Antibody Fv variants against a Providencia DUF551 domain-containing protein

The site on this DUF551 domain-containing protein from Providencia posed a problem of mixed chemistry. Aliphatic side chains on its strands lay beside loops carrying prolines, aromatic rings and acidic groups. An antibody had to cover the nonpolar surface without stripping water from polar groups that it could not pair.

Target sequence: MSDISWIKTGDKLPEDGQWCVVDVDSVILDVACYDDNLHCWQGDSFSYKHGDVKYWLALPELPEGIE

Starting Fv: VH: EVQLVQSGAEVKKPGSSVKVSCKASGGSLDFYTVSWVRQAPGQGLEWMGVILPIFGTTNYAQKFQGRVTITADESTSTAYMELSSLRSEDTAVYYCARDLARPPGQPYWGQGTLVTVSS VL: NFMLTQPHSVSESPGKTVTISCTRSSGDIGRTRVQWYQQRPGSAPTTVIYEGSFRPSGVPDRFSGSIDSSSNSASLTISGLKTEDEADYYCQSDGYSFLDRVFGGGTKLTVL

Predicted starting complex, target first:
């Protein structure tokens, strides 16, 4: 916990295809990927508008062979 | 191949604590969540809580808030669940379940750890 | 707070098809990850469906999962029933966030 810094969407967006933990209106935590083409956050079964996610944290890329 | 290996069965007295371990193959816990779920004899599955180790974030079911502590050791790829102030109704099989933090990913279950609380 | 409601038991003959429902009392089940677990007596649960409809490697294709938004439910369908399918089945969804999990009460499947 001591090493975590949430990133404000207004300050920086993740790289295209980067999976993130996202804070949706300070009510819901979810996992989503930012889509540069559509300007939205694409979750597993639901999408969020750009402005619905105020804070995010990057999840690491999976090594090859992890499913 | 994912394998989750839990610590062995325990017999505990009321008022004591138990700490169950869950060691995962497959590298860093940074990619996963680990949940703990218990099952009392003849009963269904009861979720206790989860940890997201990469950020140290935990969430506990209300029923167990204040008695359960879930931790993880990244260096050994092991998650732990500690339940304090044990009562006879805490007799159950305790399971760990691990799934990817990001979709898509299937949960994998440990073999279970029987904890018996008796005087 | 919401509940996932499953029938307590279902039964059907070998070779037939059974569907086990999992109804969410509030909030859209389609916006959550839904898993189905099989638990045989004396054994740990195993995943038979994850994220609504995906089948793990090694799970027969006669197992399928679906989401019905109009009834706010998930379903596990097992076709070509075999006696080894006799087990308890649990649905599980996310709660209000991905770090919150809710289990259904379980369904005992009897294959007669």
């Amino acid at each position: 916990m001591s090493d975590i810094s949430w990133i404000k969407t207004g300050d920086k967006l993740p790289e295209d295809g980067q999976w993130c933990v996202v804070d949706v209106d300070s009510v819901i935590l979810d996992v989503a990927c930012y889509d540069d083409n559509l300007h939205c956050w694409q979750g597993d079964s639901f999408s969020y508008k750009h402005g619905d996610v105020k804070y995010w944290l990057a999840l690491p890329e999976l090594p090859e062979g992890i499913e | 191949e994912v394998q989750l290996v839990q610590s062995g069965a325990e017999v505990k007295k009321p008022g004591s604590s138990v700490k169950v371990s869950c060691k995962a193959s497959g590298g860093s816990l940074d990619f996963y969540t680990v949940s703990w779920v218990r099952q009392a004899p003849g009963q269904g599955l009861e979720w206790m809580g989860v940890i997201l180790p990469i950020f140290g974030t935990t969430n506990y079911a209300q029923k167990f808030q204040g008695r359960v502590t879930i931790t993880a050791d990244e260096s050994t790829s092991t998650a732990y669940m500690e339940l304090s102030s044990l009562r006879s109704e805490d007799t159950a099989v305790y399971y760990c379940a691990r799934d990817l933090a990001r979709p898509p990913g299937q949960p994998y279950w440990g073999q279970g750890t029987l904890v018996t609380v008796s005087s | 707070n919401f509940m996932l409601t499953q029938p307590h038991s279902v039964s059907e003959s070998p070779g037939k098809t059974v569907t086990i429902s999992c109804t969410r009392s509030s909030g859209d089940i389609g916006r959550t990850r839904v898993q189905w677990y099989q638990q045989r007596p004396g054994s740990a649960p195993t995943t038979v469906i994850y994220e609504g409809s995906f089948r793990p490697s090694g799970v027969p294709d006669r197992f399928s999962g679906s989401i019905d938004s109009s009834s706010n439910s998930a379903s596990l369908t097992i076709s070509g029933l075999k006696t080894e399918d006799e087990a308890d089945y649990y649905c599980q969804s996310d709660g209000y966030s991905f770090l919150d999990r809710v289990f259904g009460g379980g369904t005992k499947l009897t294959v007669l």

All structures were computed, and each effect came from comparing how a model rated the predicted interfaces, so nothing here was measured. Numbering is sequential along each chain, not by an antibody scheme. Antibody residues are marked VH or VL, and unmarked residues belong to the target. Each design added one mutation to the baseline, meaning the best design up to that point.

VL T32Y, in CDR-L1, was predicted to leave binding about the same. The threonine only grazed target S45, and the tyrosine did no more despite its size. The ring found no surface to cover in this model, and the starting Fv remained the baseline.

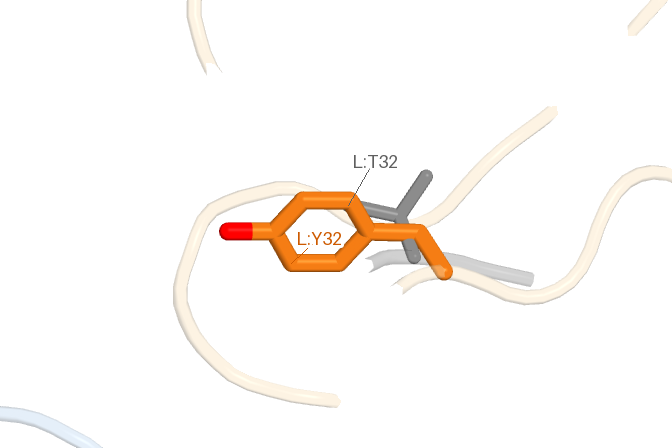
VL T32Y is shown with the old side chain in gray and the new one in orange, with no target residue (blue in the close-ups) near enough to be drawn. These views use one predicted model apiece and draw its polar contacts as dashes; some don't hold up in repeat predictions, and the text doesn't count them.

VH L100R, in CDR-H3, was predicted to weaken binding greatly. The leucine had rested against L62 and E67, whereas the arginine variant could not be placed with confidence. Although a nearby glutamate might seem to invite a positive charge, the position probably needed nonpolar contact with L62. The leucine stayed.

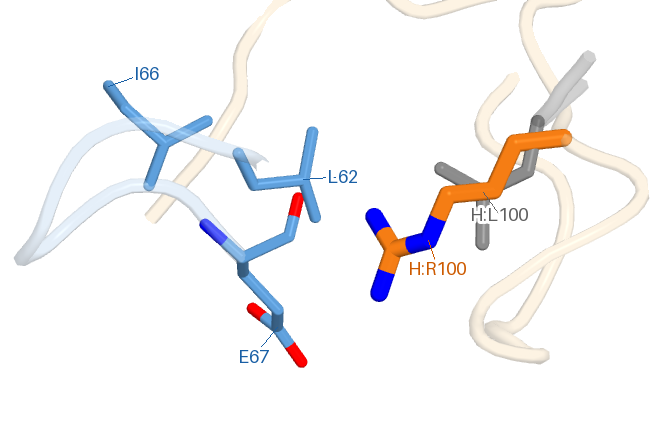
VH L100R is shown with target L62, I66 and E67.

With VH R102Y, predicted binding became far weaker. The arginine had lain against W19 and L62, a reminder that its long chain and flat tip can serve as packing surfaces. The model gave no reliable pose for the variant, so a poor fit of the rigid ring was only a possible explanation. The mutation was dropped.

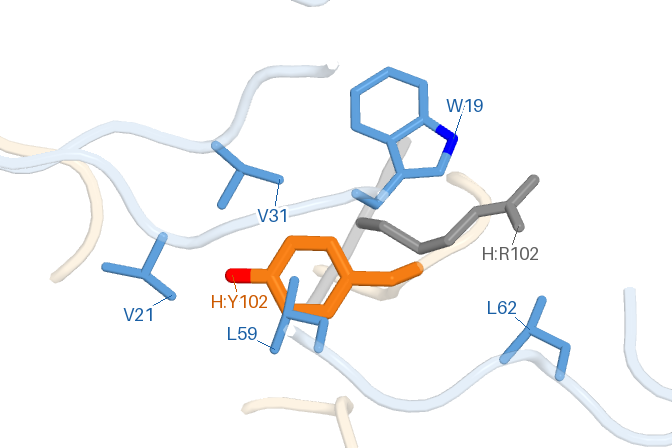
VH R102Y is laid onto the earlier design's pose, beside target W19, V21, V31, L59 and L62.

VH A101V was predicted to strengthen binding and became the baseline. Both side chains touched L59, but valine offered it two more methyl groups. The neighbors also shifted: VH R102 exchanged its contact with L62 for one with V31 and a salt bridge to D44, VH P103 moved from W19 to L62, and VH F31 lost I66. The benefit may have come from fuller packing, from a resettled CDR-H3 that paired the charges, or from both.

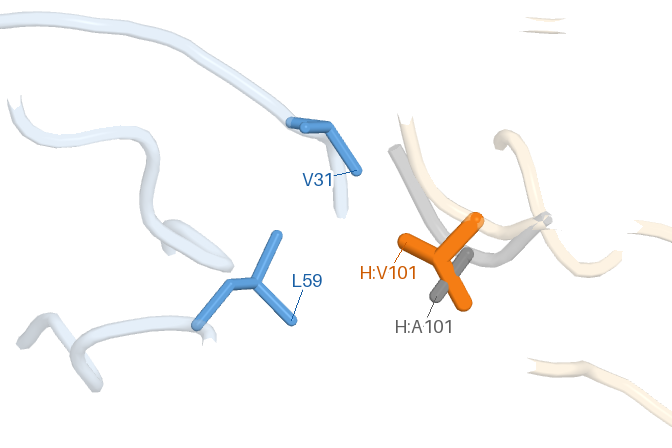
VH A101V appears beside target V31 and L59.

VL T32Y, now made alongside VH V101, strengthened predicted binding and was carried forward. Where threonine had only brushed S45, tyrosine lay against F46, a suitable partner for an aromatic ring. The two tests of this mutation differed only by VH A101V, which suggested that the heavy chain change had brought F46 within reach of this light chain position.

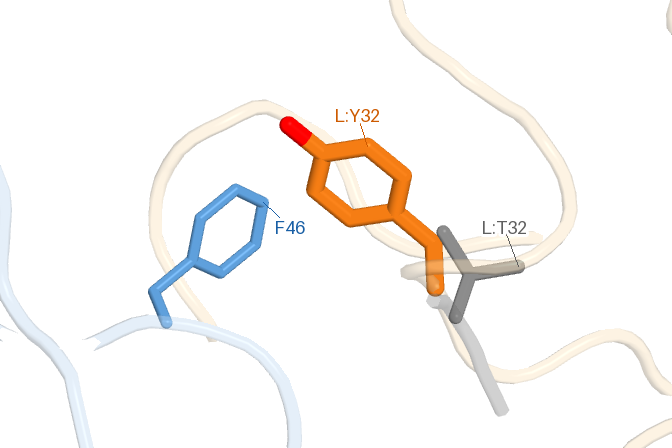
VL T32Y is drawn with target F46.

For VH F31L, in CDR-H1, the prediction was a large weakening of binding. Phenylalanine had spanned P60, L62 and P63, while leucine reached only the first two. VH L100 also lost E67, although VH F55 gained L59. Aromatic faces pack well on proline rings, and a branched side chain apparently could not cover this loop in the same way, despite being hydrophobic. The baseline was unchanged.

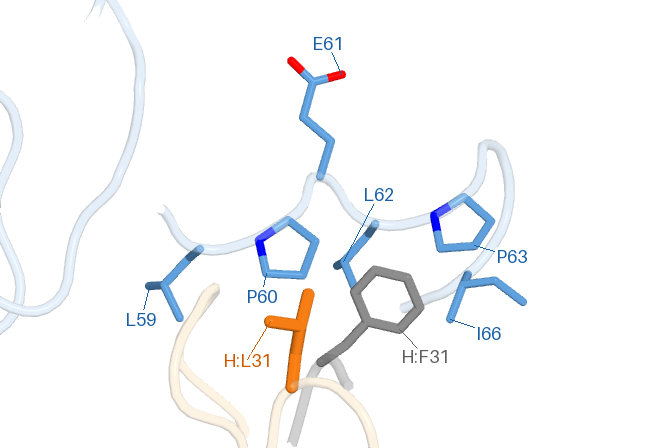
VH F31L is shown with target L59, P60, E61, L62, P63 and I66.

VH Y32N was predicted to weaken binding severely and was set aside. The tyrosine had made a hydrogen bond to the backbone of E67. Asparagine can also donate such a bond, but it is much shorter and probably could not span the distance. With no trustworthy pose for the variant, this remained an inference.

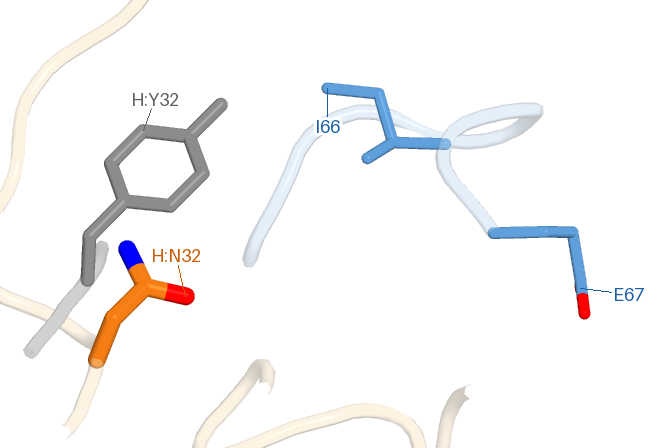
VH Y32N appears with target I66 and E67.

The charge reversal VL R31D made little difference to predicted binding. Aspartate kept the hydrogen bond from its own backbone to S45 and still touched F46. It lost the arginine's packing against S45 and the bond to that residue's backbone, while VH F55 picked up L59. A positive charge seemed unnecessary here, but with no clear gain the baseline kept arginine.

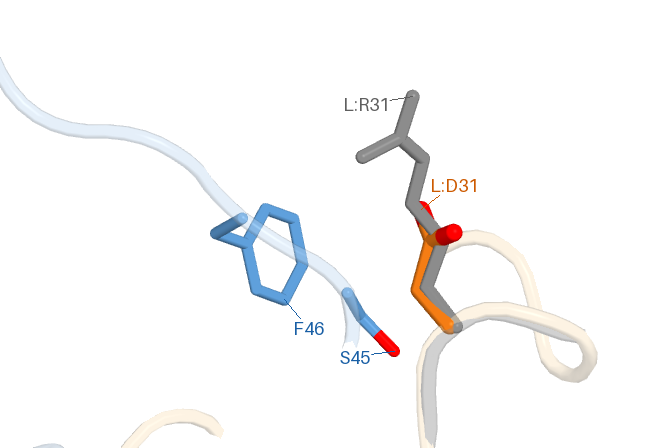
VL R31D is drawn beside target S45 and F46.

VH I54H, in CDR-H2, weakened predicted binding by a wide margin and was not kept. Both residues sat against P60, and the only other change was a new contact between VH F31 and E61, so the contacts did not explain the loss. A polar imidazole may simply have been a poorer cover for proline than the hydrocarbon of isoleucine.

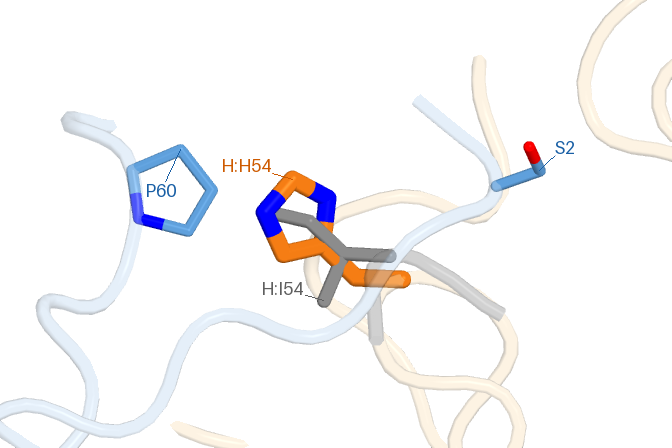
VH I54H is shown with target S2 and P60.

With VH T57L, the model predicted stronger binding, and this design became the baseline. Threonine had scarcely reached L29, whereas leucine settled against I4 and W6 near the target's N terminus. Elsewhere, VH R102 added packing against D44 and VH Y108 formed a hydrogen bond to E67. Covering a nonpolar patch with a longer, nonpolar side chain was the simplest explanation, though the more distant contacts may have contributed.

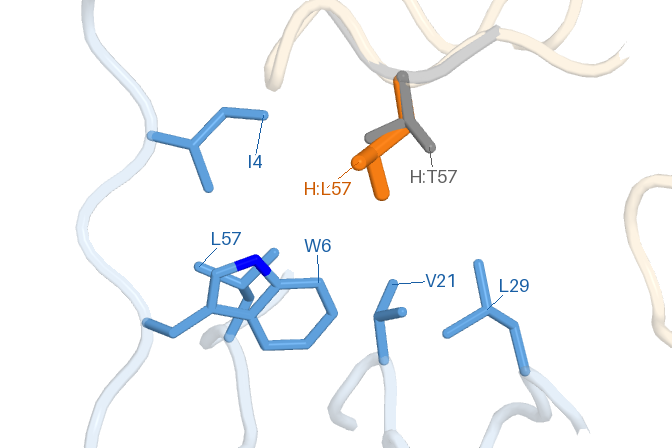
VH T57L is drawn among target residues I4, W6, V21, L29 and L57.

VH V101I left predicted binding essentially unchanged. Isoleucine met L59 as valine had, and the hydrogen bond from VH Y108 to E67 disappeared. There seemed to be room for the extra carbon, but it reached no new partner, and valine was retained.

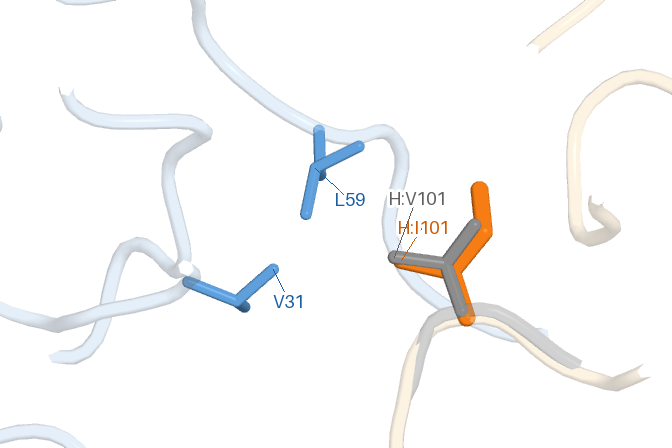
VH V101I appears with target V31 and L59.

VH F55Q was predicted to weaken binding. The phenylalanine had covered V21 and L57 on the target's strands. Glutamine kept target L57 and made a hydrogen bond to the backbone of A58, but it lost V21, and VH R102 no longer packed against D44. The new bond apparently did not repay the loss of nonpolar burial, and phenylalanine stayed.

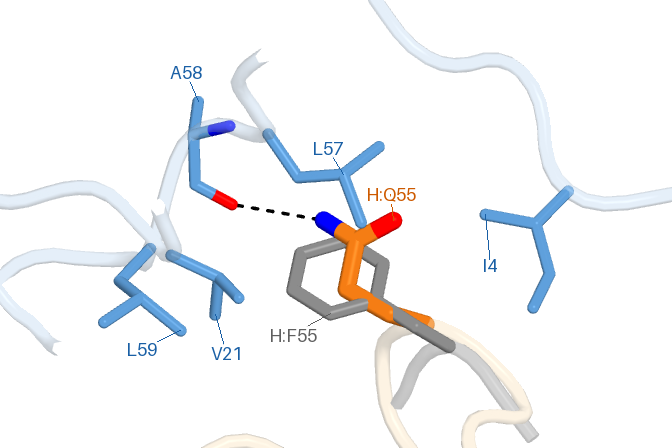
VH F55Q is shown with target residues I4, V21, L57, A58 and L59.

For VH F31Y, predicted binding was about level with the baseline. Tyrosine covered P60, L62 and P63 just as phenylalanine did, although VL S97 lost its packing against L29. The hydroxyl found no hydrogen bond on the target. Set beside the leucine variant, this result pointed to the ring as the useful feature. The mutation was not adopted.

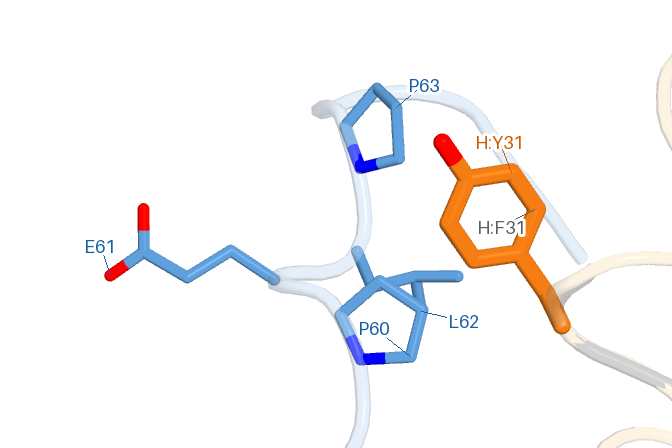
VH F31Y is drawn beside target P60, E61, L62 and P63.

VH F31W was predicted neither to strengthen nor to weaken binding appreciably. Tryptophan preserved the contacts with P60, L62 and P63, extended to I66 and formed a hydrogen bond with the backbone of E61. Why these additions brought no benefit was unclear, but an aromatic face across the prolines appeared sufficient. The baseline kept phenylalanine.

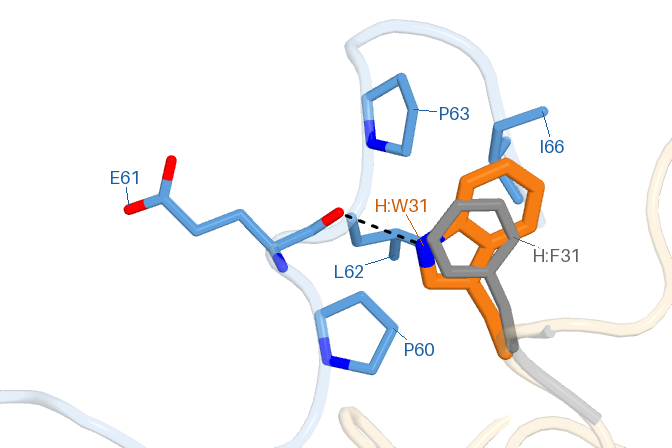
VH F31W appears with target P60, E61, L62, P63 and I66.

VL Y96M, in CDR-L3, had no clear effect on predicted binding and was not carried forward. Methionine packed against I28, which tyrosine had only skimmed. The pairing was chemically reasonable, but the contact may have been too peripheral to matter.

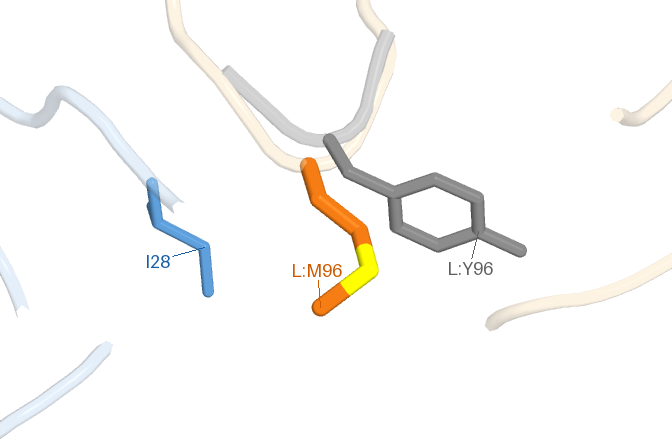
VL Y96M is shown beside target I28.

With VL R31S, predicted binding held roughly steady, and the baseline stood. Like aspartate, serine retained the bond from its backbone to S45 and the contact with F46, while giving up the arginine's other interactions with S45. VH R102 also lost its packing against D44. Positive, negative and neutral residues had now performed alike, suggesting that the main chain mattered more here than the side chain.

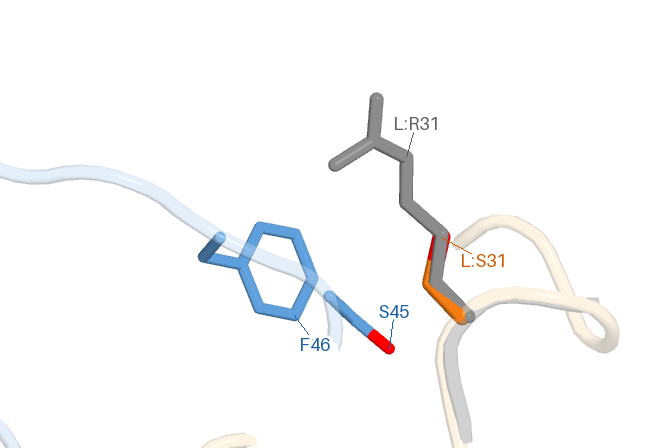
VL R31S is drawn with target S45 and F46.

VL S97V weakened binding in the prediction and was discarded. Serine had touched I28 and L29 and made a hydrogen bond to the L29 backbone. Valine kept only I28, and the bond between VH Y108 and E67 was lost as well. Despite the greasy side chains on this strand, its backbone probably called for a small polar partner.

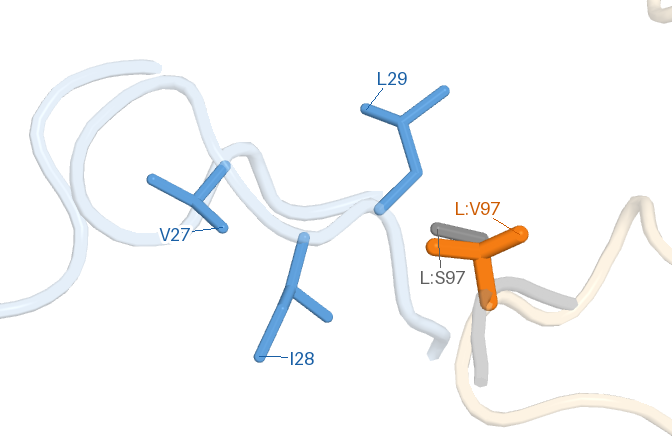
VL S97V appears beside target V27, I28 and L29.

VL F98P was predicted to weaken binding sharply. Phenylalanine had contacted V21, L29, D30 and V31 while its main chain formed a hydrogen bond with that of L29. Proline kept only D30 and V31. New contacts from VL Y32 to S45 and VL L99 to L29 appeared, but VH Y32 and VH Y108 lost their bonds to E67, and VH R102 its packing on D44. Proline lacks both an aromatic ring and an amide hydrogen, and it constrains the backbone, so any of these could have contributed. The mutation was rejected.

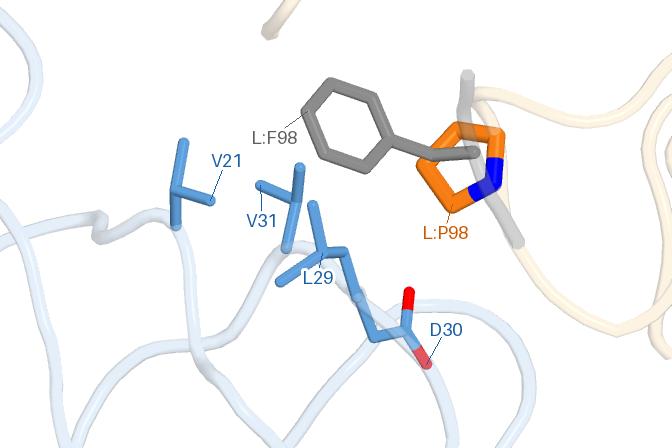
VL F98P is shown with target V21, L29, D30 and V31.

The best design in the series combined VH A101V, VL T32Y and VH T57L. It was predicted to bind far more strongly than the starting Fv, and its interface was modelled with confidence.

Final Fv: VH: EVQLVQSGAEVKKPGSSVKVSCKASGGSLDFYTVSWVRQAPGQGLEWMGVILPIFGLTNYAQKFQGRVTITADESTSTAYMELSSLRSEDTAVYYCARDLVRPPGQPYWGQGTLVTVSS VL: NFMLTQPHSVSESPGKTVTISCTRSSGDIGRYRVQWYQQRPGSAPTTVIYEGSFRPSGVPDRFSGSIDSSSNSASLTISGLKTEDEADYYCQSDGYSFLDRVFGGGTKLTVL

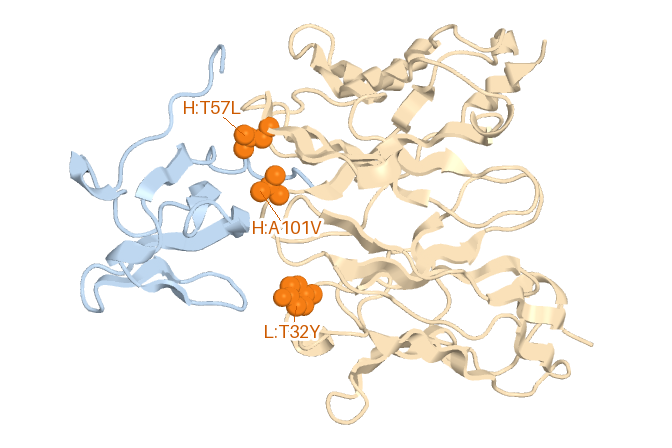
The whole final complex is shown with the target in pale blue, the Fv in pale orange and the side chains of VH T57L, VH A101V and VL T32Y as orange spheres.

Overall, the predictions favored broad nonpolar coverage of this target. The loop from L59 to P63 was best served by an aromatic ring at VH 31, isoleucine at VH 54, leucine at VH 100, and valine or isoleucine at VH 101. Phenylalanine at VH 55 covered target V21 and L57, and leucine at VH 57 extended the interface to I4 and W6. Tyrosine at VL 32 added F46, though only once VH V101 was present.

The favored polar contacts were specific ones: VH R102 paired with D44 while lying against W19, VH Y32 reached the E67 backbone, and VL S97 and VL F98 bonded to the L29 backbone, with the phenylalanine also covering the neighboring strand surface. VL 31 and VL 96 tolerated the substitutions tried. The predictions argued against putting polar or charged groups on the nonpolar patches, removing the rings at VH 31 or VH 32, exchanging VH R102 for tyrosine, or disturbing the CDR-L3 hydrogen bonds with valine or proline. Where a side chain already covered its patch, extra bulk brought no predicted gain.